The target was the PLAT domain-containing protein from Agrocybe pediades.

Target sequence: MNKRALSSTTFPKNTITLGLTIRYPANDSDPDNYHWLIWIVSEDGVNGTCAHATNQTGAFQFEKKVESAGTSRNNLSALIQIGSLGKYSVDDVVPILEKIPMESPAGSEDENIKFSCRIWIREAARVLNKAGIITCSDVNALEKECEGYADANREATELGKGKPLFVVSKFSE

Starting binder sequence: SEEEKEKILKESDKIIRKLMKKIGKILFKNPKLGKIFVGGEGYDSDKVNQKLIDIMKSIREKLEEELEKL

Nothing here was measured: every structure and every effect on binding is a prediction.

The first mutant had leucine in place of Arg17 and glutamine in place of Asp54. Arg17, in the binder's first helix, had formed salt bridges with target Glu155 and Glu158, while Asp54, in its third helix, had hydrogen-bonded to target Asn74. Relative to the starting baseline, the pair seemed to leave predicted complex formation unaffected. Leu17 lay against target Glu155, Glu158 and Leu159, and Gln54 only grazed Asn74. Nonpolar contact may have offset the lost polar bonds.

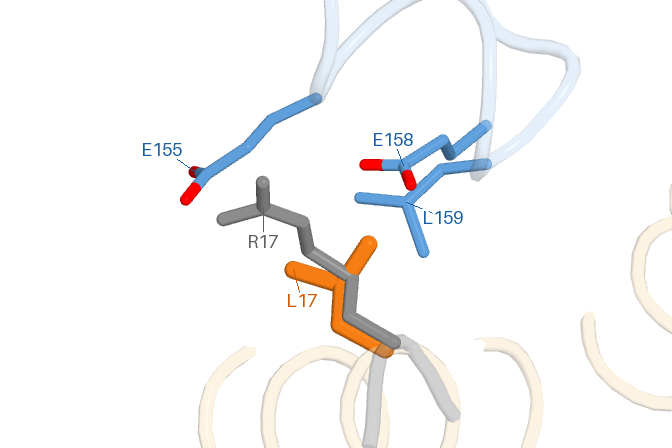
Leucine in place of Arg17 near target Glu155, Glu158 and Leu159, with the old side chain gray, the new one orange and target residues blue. Dashes in these pictures mark polar contacts in a single prediction; the text goes by what most predictions agree on, which may be fewer bonds.

Next came arginine in place of Tyr43, a binder loop residue that had brushed target Gln56. So edited, the binder was predicted to bind about as strongly as the baseline. Arg43 made equally little contact, suggesting that this position contributed little.

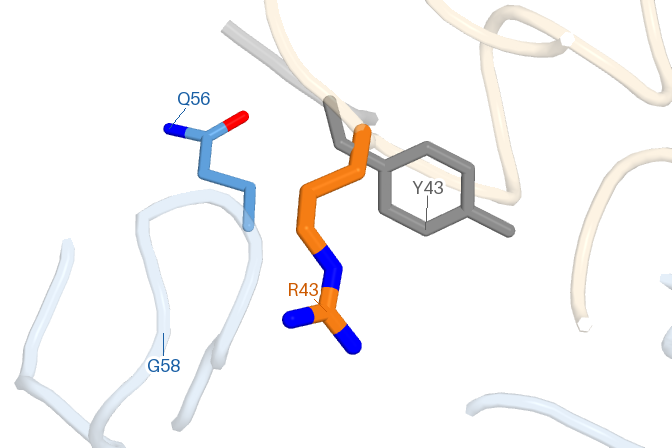
Arginine in place of Tyr43, with target Gln56 and Gly58.

Glutamate was then tried in place of Met20, which had rested against target Tyr24 and Glu158 from the first helix. The computed verdict was a roughly equivalent binder. Glu20 kept both neighbors and hydrogen-bonded to Tyr24, perhaps compensating for the cost of bringing a carboxylate near Glu158.

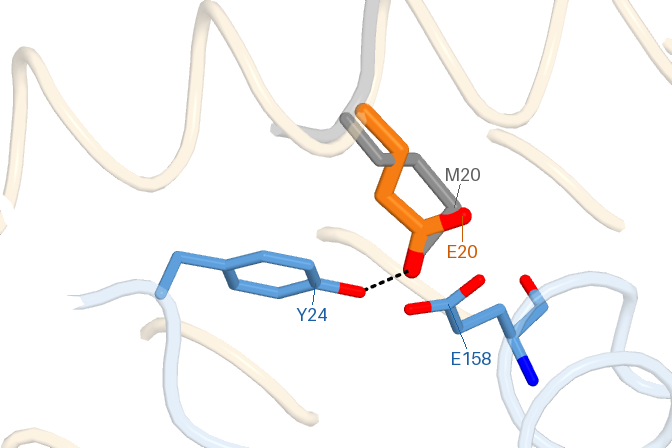
Glutamate in place of Met20, with target Tyr24 and Glu158.

Another mutant combined lysine in place of that same Met20 with proline in place of Lys35, a second-helix residue without stable target contact. Its predicted binding was far weaker than the baseline's. Lys20 hydrogen-bonded to target Tyr24 but lost methionine's packing, and binder Lys25 lost its hold on target Tyr24, Pro25 and Ala26. Pro35 made no lasting contact, but proline lacks a backbone amide hydrogen and may have disturbed the helix. Either substitution could have been responsible.

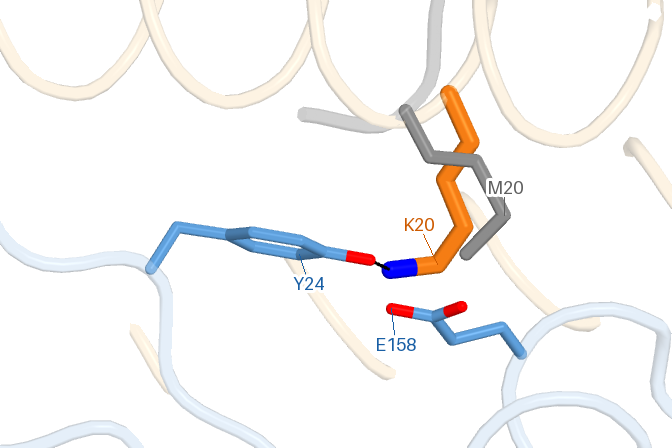
Lysine in place of Met20, with target Tyr24 and Glu158.

Glutamate in place of Lys29 was paired with histidine in place of Lys57. These lysines, in the first and third helices, had touched target Ala26 and Gly160, respectively. Introduced together, the substitutions were a predicted setback for binding. His57 hydrogen-bonded to the backbone of target Thr157 and Gly160, but Glu29 lost its contact, and binder Ile16, Met20 and Lys25 each gave up some packing. Losses along the first helix may have outweighed the new bonds.

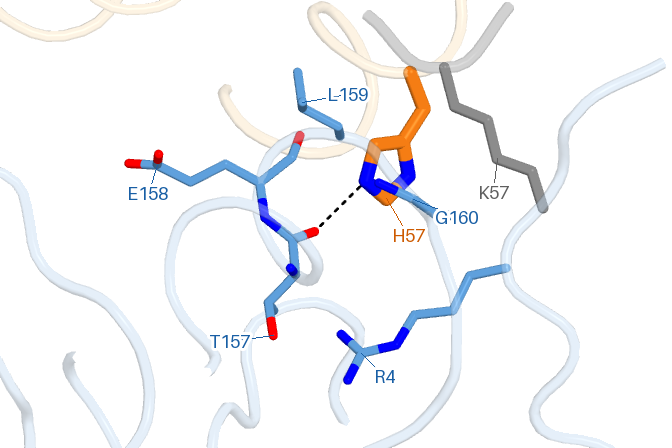
Histidine in place of Lys57, with target Arg4 and Thr157 through Gly160.

The next mutant carried tyrosine in place of Lys21 and asparagine in place of Gln50. Lys21 had leaned on target Tyr24, while Gln50 had lain along target Arg73, Asn74 and Asn75, hydrogen-bonding to Asn74 through its backbone. Relative to the baseline, the pair greatly weakened the predicted association. No reliable binding arrangement emerged, so there were no contacts to interpret. A bulky ring at 21 or a shorter reach at 50 might have been the cause.

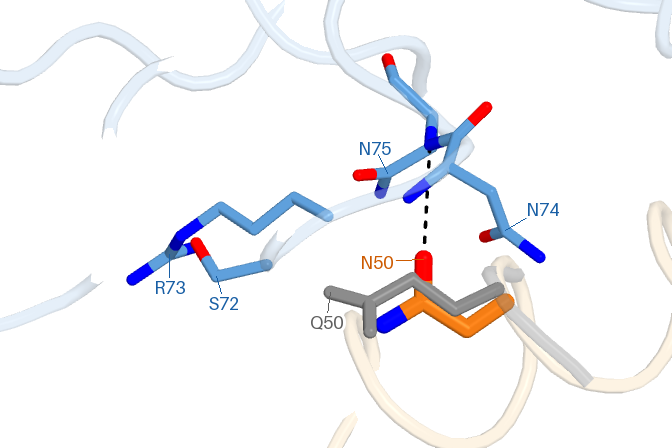
Asparagine in place of Gln50, with target Ser72 through Asn75.

Alanine in place of Asp46 and lysine in place of Ile53 both altered the third helix. Asp46 had formed a salt bridge with target Arg73 and hydrogen bonds with Thr21 and Asn75, and Ile53 had sat against target Asn74 and Asn75. The pair seemed to strongly disfavor complex formation in the prediction, and the binder could not be placed with confidence. Alanine cannot make those polar bonds, and lysine brought charge to a nonpolar position, so both were plausible causes.

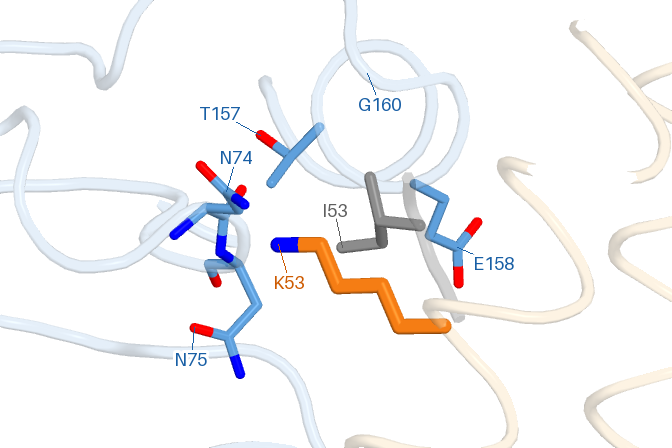
Lysine in place of Ile53, with target Asn74, Asn75, Thr157, Glu158 and Gly160.

Serine in place of Lys21 was tested alone, changing a first-helix contact with target Tyr24. With this substitution, the binder was expected to bind less strongly. Ser21 still touched Tyr24, but binder Met20 lost contact with target Tyr24 and Glu158, and Ile16 with target Leu159. Lysine's long side chain may have helped seat the helix, although similar losses accompanied substitutions elsewhere.

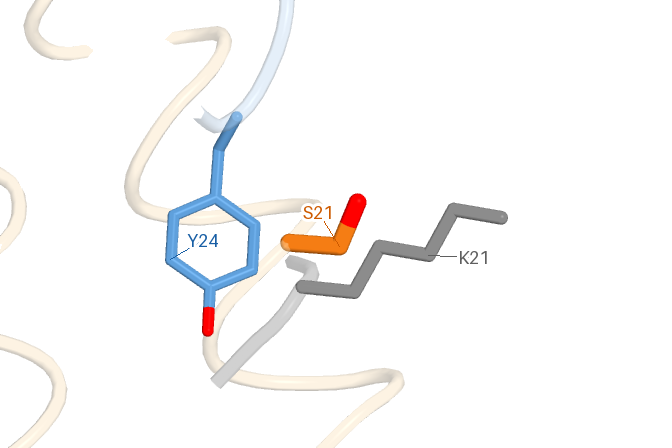
Serine in place of Lys21, with target Tyr24.

Proline in place of Asp44 came with glutamate in place of Lys57. Asp44, in the binder's loop, had skimmed target Gln56, and Lys57 had met target Gly160. The prediction was an impaired binder. Pro44 had no persistent contact, while Glu57 still touched Gly160. A negative charge probably suited the nearby backbone carbonyls poorly, but proline could also have reshaped the loop.

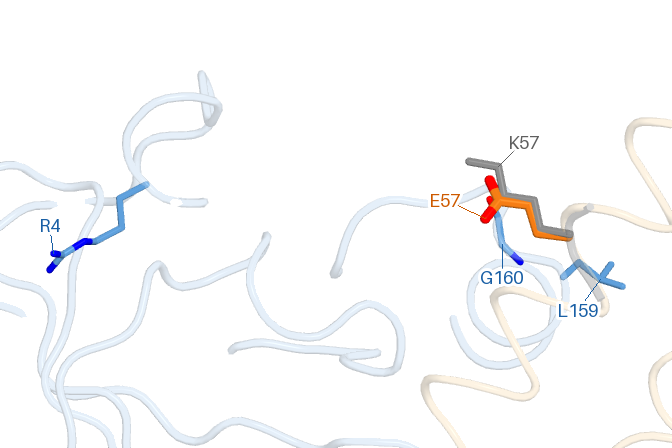
Glutamate in place of Lys57, with target Arg4, Leu159 and Gly160.

A further mutant had serine in place of Asn49 and arginine in place of Lys57. Asn49, in the third helix, had hydrogen-bonded to the backbone of target Ile22 and touched Tyr24, while Lys57 had touched Gly160. Its modelled binding was stronger than the baseline's, and it became the new baseline.

Ser49 preserved asparagine's contacts. Arg57 lay against target Leu159 and Gly160 and hydrogen-bonded to the backbone of Asn74 and Thr157, linking separate stretches of the target. Binder Phe28 and Leu52 gained contact with target Tyr24, although Ile16 and Met20 lost packing. Arginine's long reach and branched hydrogen-bond donor may have helped, but the smaller serine could equally have let the helix settle closer.

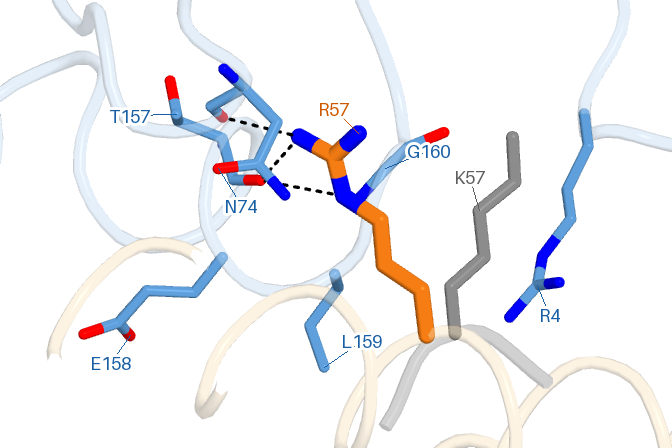
Arginine in place of Lys57, with target Arg4, Asn74 and Thr157 through Gly160.

On this baseline, phenylalanine was put in place of Arg60, which had touched target Leu159 and Lys161 from the third helix, despite sharing the lysine's charge. The substitution was a large predicted setback for binding. Phe60 retained only Leu159, while binder Arg17 lost its packing against Leu159 and Lys29 lost target Ala26. Removing a like charge was evidently not enough, and the rigid ring may have shifted the binder.

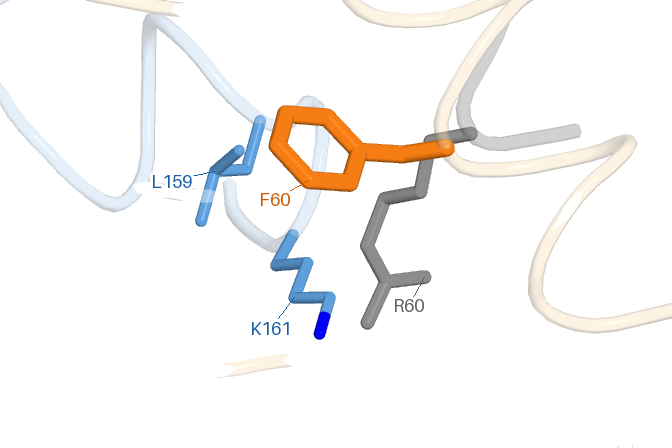
Phenylalanine in place of Arg60, with target Leu159 and Lys161.

Glutamate in place of Ser58 changed a third-helix position that had no regular partner on the target. Relative to the baseline, it did not appreciably alter the computed association. Glu58 found no partner either, which probably explained the tolerance.

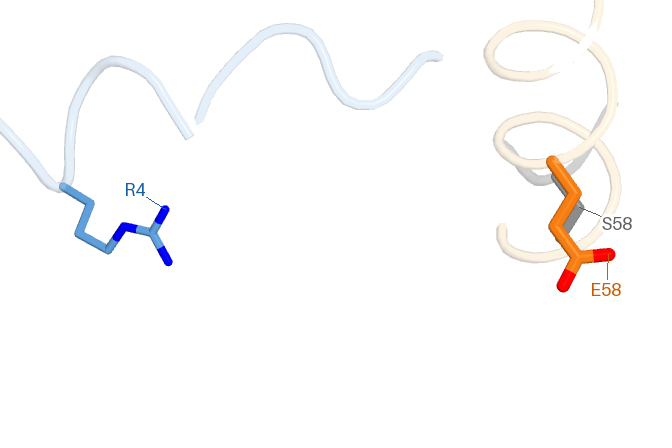
Glutamate in place of Ser58, with target Arg4.

Tyrosine was then tried in place of Ile53, which in this baseline nestled among target Ile22, Asn74, Asn75 and Glu158. It seemed to strongly disfavor predicted complex formation, and no dependable model of the complex resulted. The ring was probably too large for the space. Together with the earlier Lys53 mutant, this suggested a need for a compact, nonpolar side chain.

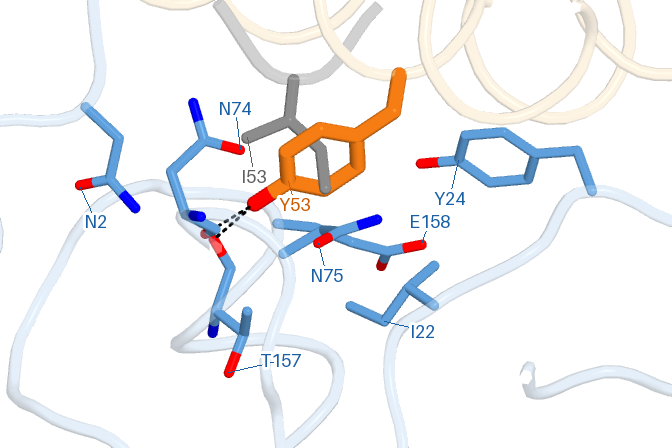
Tyrosine in place of Ile53, with target residues including Ile22, Asn74, Asn75 and Glu158.

Lysine in place of Glu6 reversed a charge early in the first helix, away from the target. With this substitution, the binder was predicted to bind more strongly, and it became the baseline. Lys6 made no stable contact either. Binder Met20 regained target Tyr24 and Glu158, while Ile53 lost target Ile22 and Glu158. These shifts did not clearly explain the gain, which may have come indirectly from the binder's overall charge.

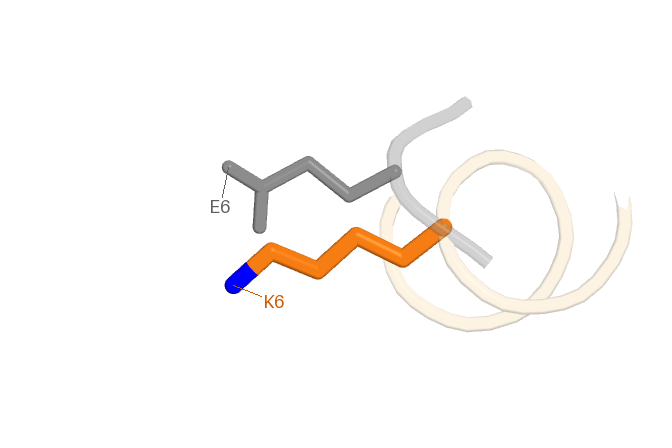
Lysine in place of Glu6, with no target residue close enough to draw.

Glutamate was introduced in place of both Gly42 and Asp46. Gly42, in the binder's loop, had lightly touched target Gln56, and Asp46 had engaged target Thr21, Arg73 and Asn75. The computed verdict was an improved binder, and both substitutions were kept. Glu46 preserved the salt bridge and hydrogen bonds and also reached target His35, whereas Glu42 only brushed Gln56 and Thr57. The longer acid at 46 may have fitted better, though neither substitution was tested alone.

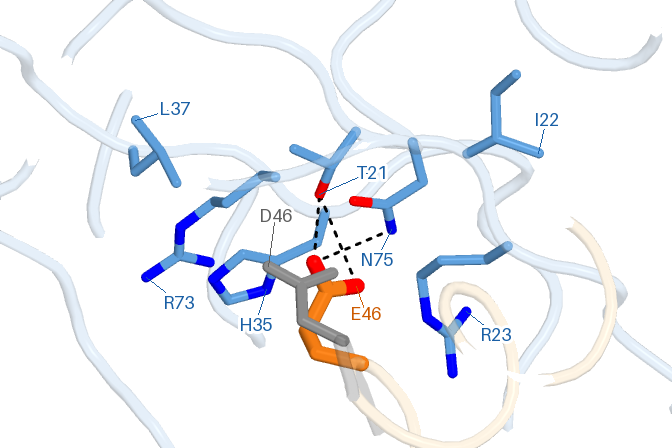
Glutamate in place of Asp46, with target residues including Thr21, His35, Arg73 and Asn75.

This mutant was the best overall, with Lys6, Glu42, Glu46, Ser49 and Arg57 carried forward. It had a confidently modelled interface and was predicted to bind far better than the starting design.

Final binder sequence: SEEEKKKILKESDKIIRKLMKKIGKILFKNPKLGKIFVGGEEYDSEKVSQKLIDIMRSIREKLEEELEKL

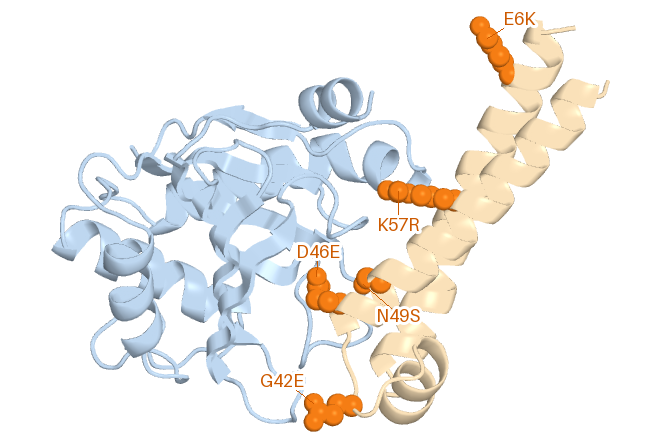
The final complex, with the target pale blue, the binder pale orange and the substituted side chains as orange spheres.

The predictions favored a binder anchored by its third helix. That meant an acid at 46 facing target Thr21, Arg73 and Asn75, a small hydrogen-bonding residue at 49 against the backbone of target Ile22, and glutamine at 50 and compact isoleucine at 53 beside target Asn74 and Asn75. Arginine was favored at 57, reaching the backbone of target Asn74 and Thr157, and at 60, beside target Leu159. The preferences at 46, 49, 50 and 57 rested on paired substitutions and were less certain.

Binder Met20, Phe28 and Leu52 supplied nonpolar contact around target Tyr24, although glutamate was tolerated at 20, as were substitutions at 17, 43, 54 and 58. Lysine was favored at 6 and 21. The predictions argued most directly against tyrosine at 53, phenylalanine at 60 and serine at 21. More tentatively, they argued against removing the acid at 46, putting lysine at 20 or 53, putting glutamate at 29 or 57, or introducing proline at 35 or 44.